# Shaping a nanobody against a DUF4232 protein

The target is a DUF4232 domain-containing protein from Acidipropionibacterium acidipropionici, and the sequence may cover just one domain. The binder is a 113-residue nanobody.

Target: MISRSSTRTRHSARVVAAAGHMGYQIRFQNTSGSPCTLQGYPGVSAVGHDNGTQLGKAAYRSGEKGSRVTLIPNASAYATIFAVNIGDGGGPLGSECKVGKADGWRIYPPGETHAAYVAQKGMKACTSKSDWLQIGPVHPGS

Starting nanobody: QVQLQESGGGLVQPGGSLRLSCAASGTSSRILVLGWYRQAPGKERELVASITISGGTFYAESVEGRFTISRDNVKNTLYLQMNSLKPEDTAMYYCRDEFRGSWGQGTQVTVSS

Computed backbone of the complex, before any changes:
């Protein structure tokens, strides 16, 4: 999170993800006392083995780049992870998707080098190099 | 909202060929995974082939070596080249956006002597 204030320190944020209708919604909440901005695409990967090992490809960035989002303290911005329904056998990707167990998401807020981990037990992932995940740009709520 | 429109179906003799097209509209975003499905009368709709935005493909065993899936990202169009057609390939063929779950209306393929 990029602060608009005179401070040089990195902005604090809360990152959560929840299953939704078309995949998962990521929420980025400004937990600092100053306004901050976000723009662009989060970095998103499935992780597994309870040790942060990346499984498969990072999410493909898609959708029109959104406007800059300004967050006052406690405000949130959102982004959507879209995932192909791979089932036990890869779904529409068939054997090109080697399905494995994941334990959650590694998420980089747009433009940041520190990742957040978001647990998601029971999650499956393509562990091969198939295009199965897509990440949209950050946007205001709704 | 993605709108999908199939075309190119028809009546063909065994051993013949057809090329199906599926035009996608209603979005400027590229579709990560597109698929062709088919449904014969009294049967469940089945996956025939899929293609990802990076060009990775999957084929059902029943069509591998005879069918070729491709896509043109500039025209936002999905294709299925069907060669060496057999009577068991007779079905309504549908394209699908594998993220949004959108279906086209279908195009009929009939393989009969």
């Amino acid at each position: 999170m990029i602060s608009r204030s005179s401070t040089r320190t990195r902005h604090s944020a809360r990152v959560v993800a929840a299953a939704g209708h078309m995949g998962y919604q990521i929420r980025f909440q400004n937990t600092s006392g100053s306004p901050c901005t976000l723009q662009g695409y989060p970095g998103v990967s499935a992780v597994g083995h309870d040790n942060g090992t990346q499984l498969g490809k990072a999410a493909y960035r898609s959708g029109e780049k959104g406007s800059r989002v300004t967050l006052i303290p406690n405000a949130s911005a959102y982004a959507t992870i879209f995932a192909v329904n791979i089932g036990d056998g890869g779904g529409p990707l068939g054997s090109e998707c080697k399905v494995g167990k994941a334990d959650g998401w590694r998420i980089y807020p747009p433009g940041e080098t520190h990742a957040a981990y978001v647990a998601q037990k029971g999650m499956k992932a393509c562990t091969s190099k198939s295009d199965w995940l897509q990440i949209g740009p950050v946007h205001p709520g709704s | 909202q993605v709108q999908l429109q199939e075309s190119g179906g028809g009546l063909v003799q065994p051993g013949g060929s057809l090329r199906l097209s599926c035009a996608a509209s209603g979005t400027s975003s590229r579709i990560l995974v597109l698929g062709w499905y088919r449904q014969a009368p009294g049967k469940e709709r089945e996956l025939v082939a899929s293609i990802t935005i990076s060009g990775g493909t999957f084929y059902a065993e029943s069509v591998e070596g005879r069918f070729t899936i491709s896509r043109d990202n500039v025209k936002n169009t999905l294709y299925l080249q069907m060669n060496s057609l057999k009577p068991e390939d007779t079905a309504m063929y549908y394209c699908r956006d594998e993220f949004r779950g959108s279906w086209g209306q279908g195009t009929q393929v009939t393989v009969s002597s």

The target's site combines strand residues, including Phe82, Leu133 and Gln134, with loops around Tyr60, Pro92 and Asp131. Both chains are numbered sequentially, without an antibody numbering scheme.

Every structure and effect here comes from computational modelling, not measurement. Each round makes one nanobody mutation in the working design, the best so far, and is compared with that design.

## Round 1: G56Y

Assume G56Y is introduced in CDR2. Is binding predicted to drop?

Prediction: Yes, sharply. Gly56 has no lasting contact with the target, yet tyrosine leaves the model without a reliable binding arrangement. Contacts cannot explain this, though the loop may need glycine's small size or backbone flexibility. Gly56 stays.

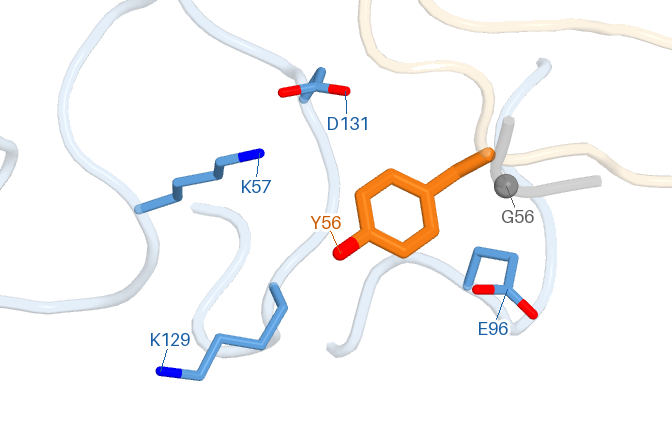
G56Y near target Lys57, Glu96, Lys129 and Asp131, with the old side chain gray, the new one orange and target residues blue. Throughout, dashed lines are the polar contacts of just the one model drawn; a bond that most other predictions lack is treated as absent in the text.

## Round 2: F58M

What is the expected effect of F58M, in CDR2?

Prediction: It is expected to diminish binding. Phe58 rests against target Leu93 and Gly94, while methionine keeps Leu93 and trades Gly94 for Pro92. A flat ring may cover the exposed backbone at Gly94 better than a flexible chain does. Phe58 stays.

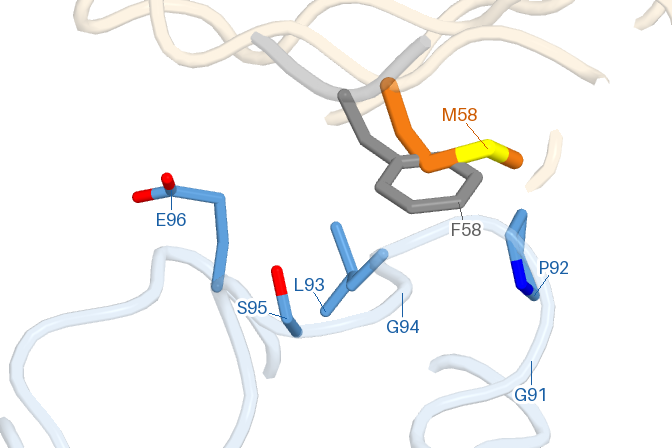
F58M beside target Pro92, Leu93 and Gly94.

## Round 3: L32D

How does L32D, in CDR1, affect the favourability of binding?

Prediction: Computed favourability goes up. Leu32 touches target Tyr60, Asp131, Trp132 and Leu133. Aspartate touches only Tyr60, but hydrogen-bonds to it.

Elsewhere, the nanobody's Ser50 settles against target Pro92, its Phe99 reaches Trp132, and its Arg100 hydrogen-bonds to Ser62. Its Val33 loses target Val84, and its Thr52 loses Asp131. The benefit may come from both the new bond and this rearrangement. L32D joins the working design.

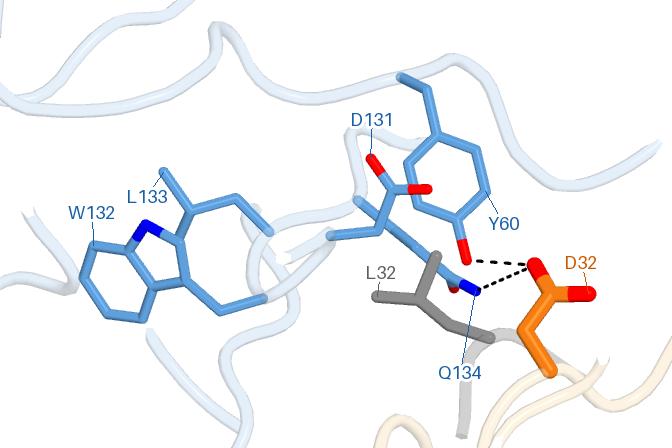
L32D among target Tyr60, Asp131, Trp132 and Leu133.

## Round 4: S50Y

Can S50Y be made in CDR2 without losing binding?

Prediction: No, binding likely drops steeply. Ser50 lies against target Pro92 and hydrogen-bonds to its backbone. With tyrosine, no dependable complex emerges. The ring probably cannot fit where the short serine sits, so Ser50 stays.

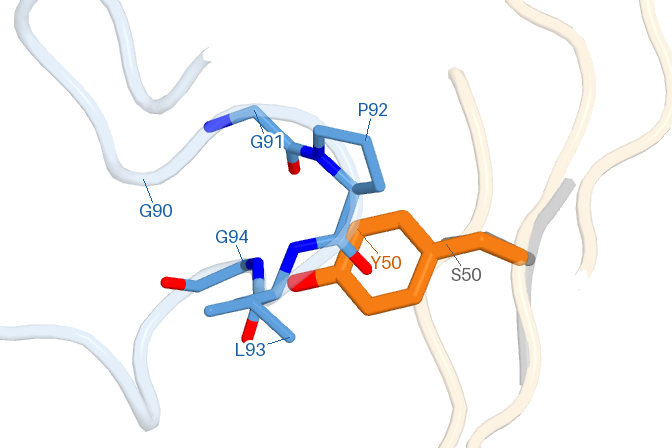
S50Y laid onto the earlier design's pose, near target Gly91, Pro92 and Leu93.

## Round 5: F99Y

Suppose CDR3 carries F99Y. Is binding predicted to drop?

Prediction: Yes, it is predicted to drop. Phe99 nestles among target Tyr60, Phe82, Val84, Trp132, Leu133 and Gln134. Tyrosine keeps all but Tyr60 and hydrogen-bonds to the backbone of Asp131. That bond may not repay the cost of taking a hydroxyl out of water into largely nonpolar surroundings. Phe99 stays.

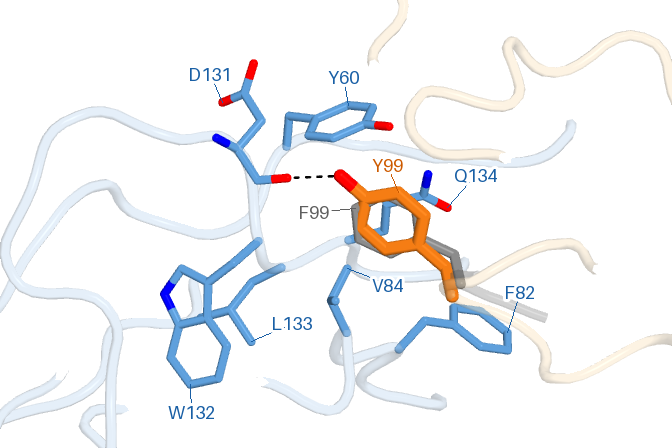
F99Y among target Tyr60, Phe82, Val84, Asp131 and Trp132.

## Round 6: D32F

What is D32F, in CDR1, expected to do to binding?

Prediction: It is expected to diminish binding greatly. Phenylalanine gives up the hydrogen bond to target Tyr60 and spreads across Tyr60 and Asp131 through Gln134, and the nanobody shifts. Its Thr52 regains Asp131, but its Ser50 loses packing against Pro92 and its Arg100 leaves Ser62 and Phe82.

This partly resembles the Leu32 arrangement, suggesting that hydrophobic bulk here seats the nanobody less well. Asp32 stays.

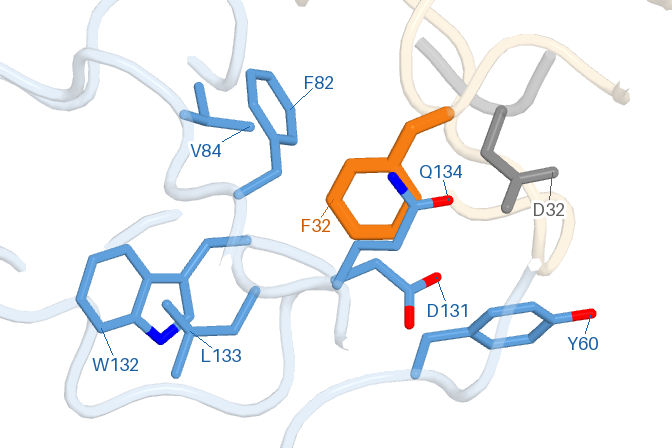
D32F beside target Tyr60, Asp131, Trp132 and Gln134.

## Round 7: F99N

How is the favourability of binding affected by F99N, in CDR3?

Prediction: It goes far down in the model. Of the ring's target partners, asparagine retains only Gln134, probably leaving the hydrophobic patch uncovered. The nanobody's Asp32 also loses its bond to Tyr60. Its Arg30 gains contacts with target Tyr60 and Gln134 and a salt bridge to Asp131, but these do not compensate. Phe99 stays.

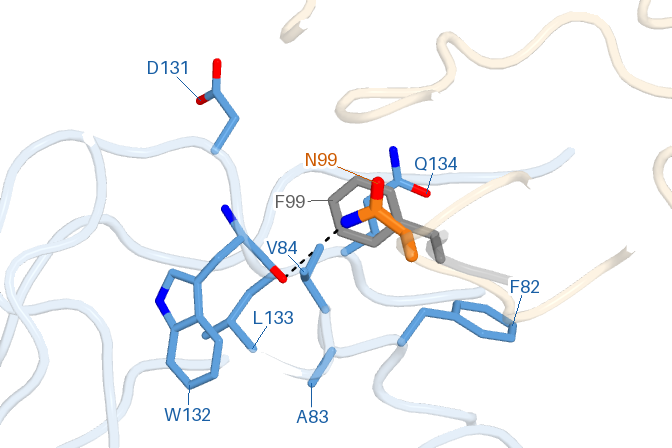
F99N among target Phe82, Val84, Trp132 and Gln134.

## Round 8: F58W

Can CDR2 take F58W without losing binding?

Prediction: No, binding likely drops. In the current working design Phe58 touches only target Gly94, and tryptophan does the same. The contacts do not explain the loss, though the larger ring evidently finds no extra partner. Phe58 stays.

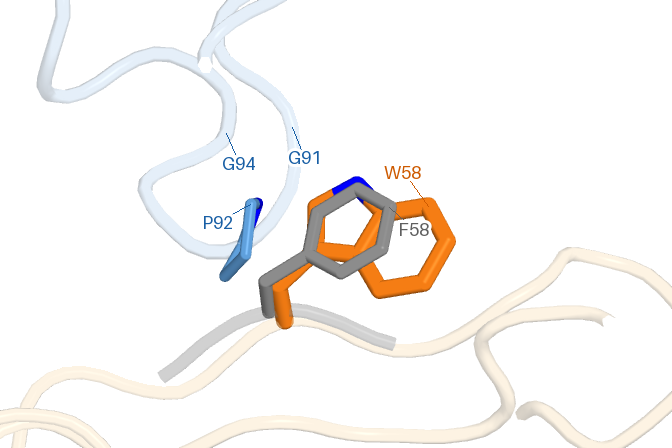
F58W near target Gly91, Pro92 and Gly94.

## Round 9: S29F

Assume S29F is introduced in CDR1. Is binding predicted to drop?

Prediction: No, it is predicted to rise. Ser29 hydrogen-bonds to the backbone of target Gly63, whereas phenylalanine only grazes Ser62 and Gly63. Such light contact does not account for the gain, although the ring may influence how CDR1 sits. S29F is carried forward.

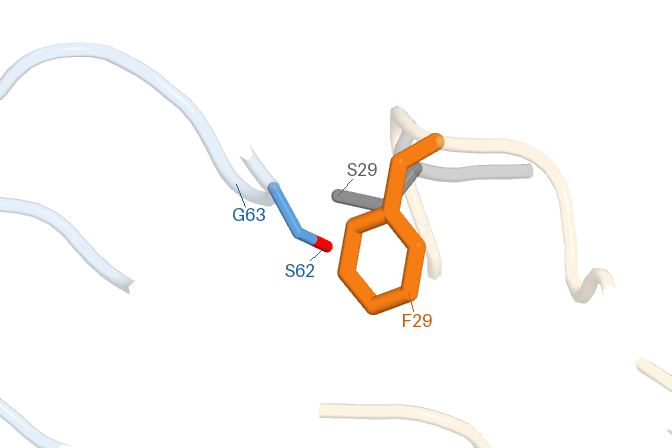
S29F beside target Ser62 and Gly63.

## Round 10: R100L

What effect is expected from R100L, in CDR3?

Prediction: It is expected to enhance binding. Arg100 hydrogen-bonds to target Ser62 and leans on Phe82, and leucine keeps only the Phe82 contact. Meanwhile, the nanobody's Phe29 settles against Ser62, and its Ser28 meets Gly63 and hydrogen-bonds to the backbone of Glu64.

An uncharged, nonpolar side chain plausibly suits the Phe82 ring, and removing arginine may let CDR1 approach. R100L joins L32D and S29F in the working design.

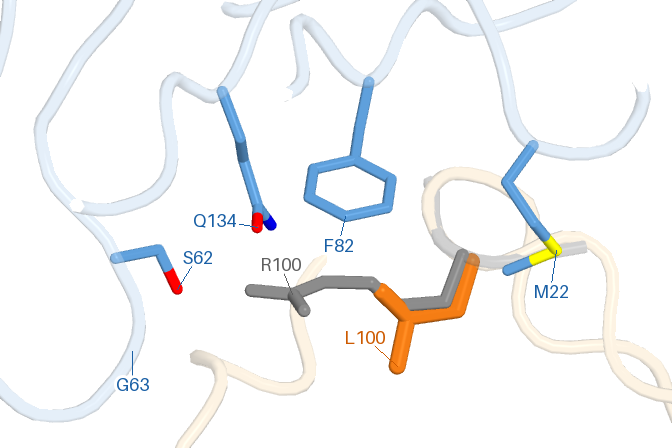
R100L near target Met22, Ser62 and Phe82.

## Round 11: T52L

How does the favourability of binding respond to T52L, in CDR2?

Prediction: Computed favourability goes down. Thr52 only brushes target Leu93, and leucine makes fuller contact with it. That looks like a good hydrophobic match, so the contacts leave the loss unexplained. Thr52 stays.

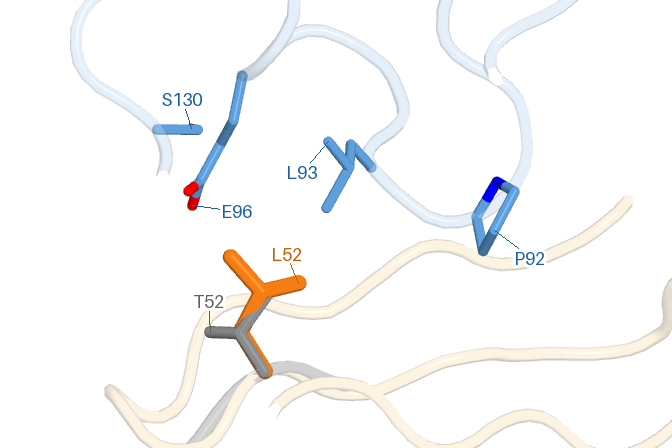
T52L near target Pro92, Leu93 and Glu96.

## Round 12: S50E

Can S50E be introduced in CDR2 without a cost to binding?

Prediction: No, binding likely falls a long way. The model cannot place this variant with confidence. Glutamate is longer than serine, and its carboxylate cannot donate a hydrogen bond to the backbone carbonyl of target Pro92, so both size and charge may count against it. Ser50 stays.

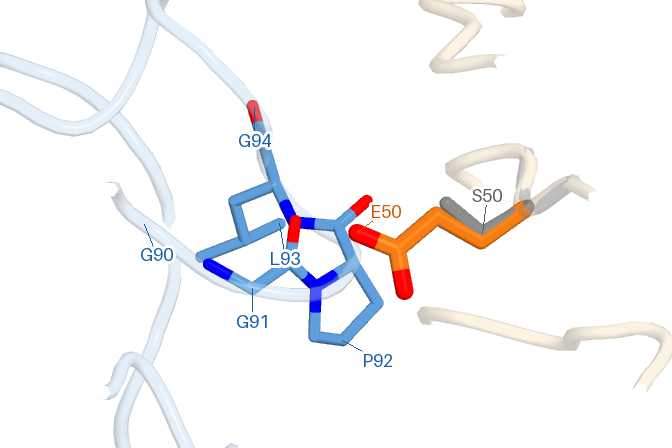
S50E laid onto the earlier design's pose, near target Pro92, Leu93 and Gly94.

## Round 13: D32S

Suppose CDR1 carries D32S. Is binding predicted to drop?

Prediction: Yes, and by a large margin. Asp32 hydrogen-bonds to target Tyr60 while sitting near the like-charged Asp131. Serine removes that potential repulsion but holds no lasting contact, and the nanobody moves. Its Ile31 picks up target Ser62 and Gln134 and its Val33 regains Val84, while its Ser28 loses Gly63 and Glu64 and its Phe29 loses Ser62.

Leucine, phenylalanine and serine all lack the Tyr60 bond, which suggests that it helps position the nanobody. Asp32 stays.

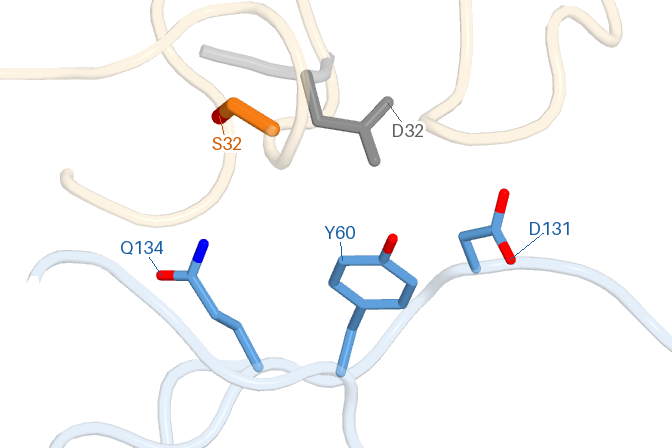
D32S near target Tyr60, Asp131 and Gln134.

## Round 14: F29W

What is the expected effect of F29W, in CDR1?

Prediction: It is expected to diminish binding. Phe29 now rests against target Ser62, Gly63 and Phe82. Tryptophan keeps these and adds Gly136, so lost contact is not the explanation. The larger ring may simply fit less comfortably. Phe29 stays.

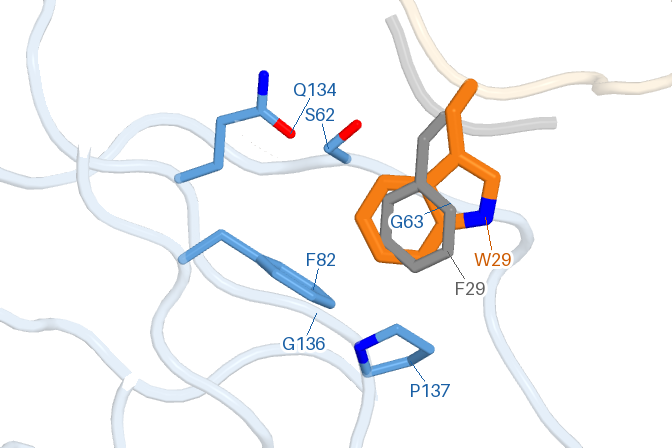
F29W among target Ser62, Gly63, Phe82 and Gly136.

## Round 15: F99N

With Phe29 and Leu100 in place, how does F99N affect the favourability of binding?

Prediction: It again goes far down in the model. Asparagine keeps target Gln134 but loses Phe82, Val84, Trp132 and Leu133. The nanobody's two newer hydrophobic residues apparently cannot stand in for this CDR3 ring. Phe99 stays.

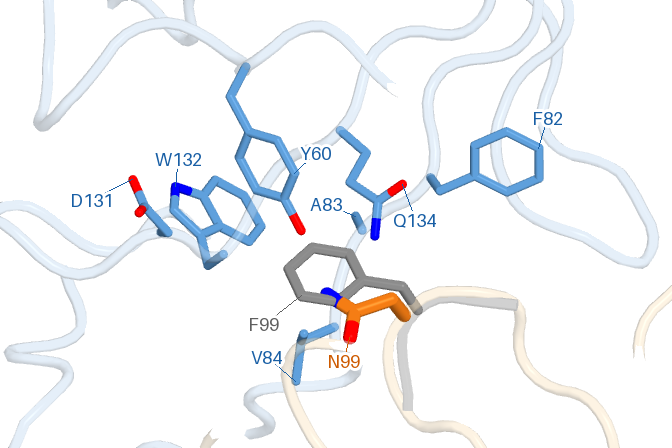
F99N near target Phe82, Val84, Trp132 and Gln134.

## Round 16: S50D

Can CDR2 take S50D and keep its binding?

Prediction: No, binding likely drops severely. As with tyrosine and glutamate, no trustworthy pose is found. Aspartate is short, so length alone seems an insufficient explanation. The spot against target Pro92 probably needs a side chain that is both small and neutral, with a hydrogen to donate. Ser50 stays.

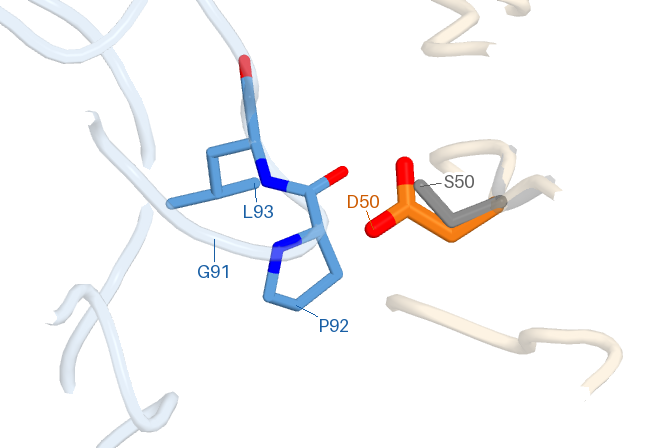
S50D laid onto the earlier design's pose, near target Gly91, Pro92 and Leu93.

## Round 17: L100E

Assume L100E is introduced in CDR3. Is binding predicted to drop?

Prediction: Yes, it is predicted to drop. Both side chains touch target Phe82, so the difference probably lies in their chemistry. Leucine outperforms both arginine and glutamate, consistent with a nonpolar surface that disfavors either charge. Leu100 stays.

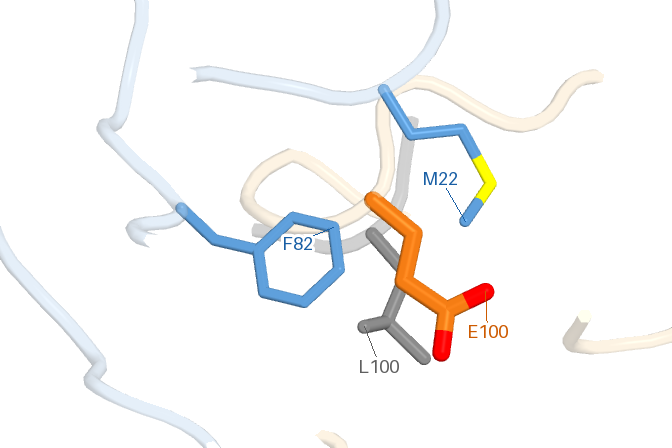
L100E beside target Met22 and Phe82.

## Round 18: F99Y

With Phe29 and Leu100 in place, what is F99Y expected to do?

Prediction: It is expected to diminish binding once more. Tyrosine keeps all of this CDR3 ring's target partners, adds Tyr60, and hydrogen-bonds to the backbones of Asp131 and Trp132. Since it fares worse whether it gains or loses Tyr60, the cost of accommodating its hydroxyl is the likelier cause. Phe99 stays.

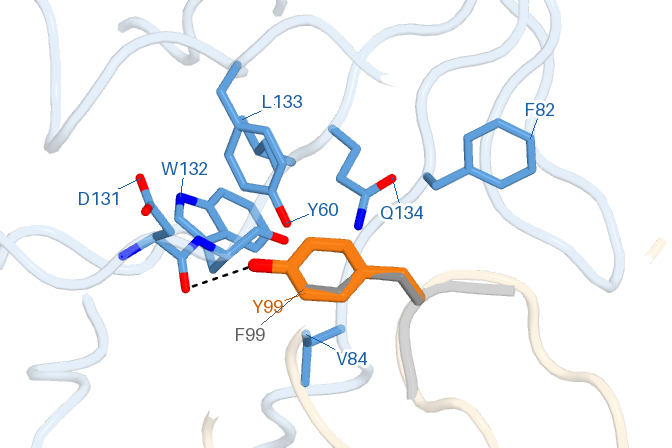
F99Y among target Tyr60, Phe82, Asp131 and Trp132.

## What this target wants from a binder

The best design carries S29F, L32D and R100L. It is predicted to bind far better than the starting nanobody, with a confidently modelled interface.

Final nanobody: QVQLQESGGGLVQPGGSLRLSCAASGTSFRIDVLGWYRQAPGKERELVASITISGGTFYAESVEGRFTISRDNVKNTLYLQMNSLKPEDTAMYYCRDEFLGSWGQGTQVTVSS

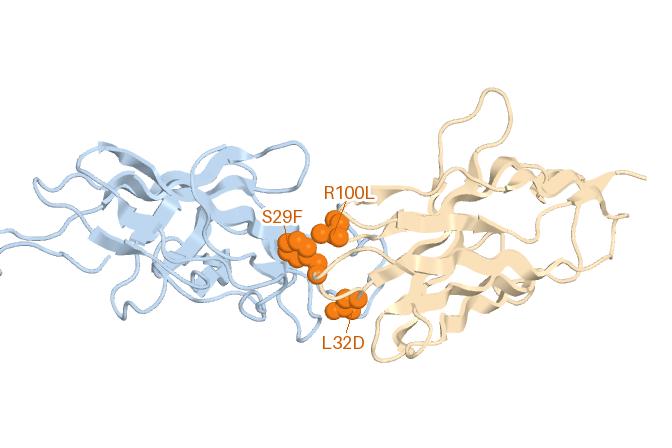
The whole final complex, with the target pale blue, the nanobody pale orange and side chains that differ from the start as orange spheres.

The predictions favor a hydrophobic centre in CDR3. The nanobody's Phe99 covers target Phe82, Val84, Trp132, Leu133 and Gln134, and its nonpolar Leu100 also meets Phe82. In CDR1, they favor phenylalanine at 29, against target Ser62, Gly63 and Phe82, with Ser28 and Arg30 supplying supporting hydrogen bonds.

Two polar contacts appear to position the nanobody: its Asp32 to target Tyr60, and its small, neutral Ser50 to the backbone of target Pro92. The rest of CDR2 does best keeping Thr52, Gly56 and Phe58, the last lying against target Gly94.

The predictions argue against bulk or negative charge at nanobody position 50, tyrosine at 56, hydrophobic bulk or serine at 32, polar groups at 99, charge at 100, and tryptophan at 29 or 58. Extra contact alone is a poor guide, since Phe32, Leu52, Trp29 and Tyr99 each add some and are all predicted to bind less well.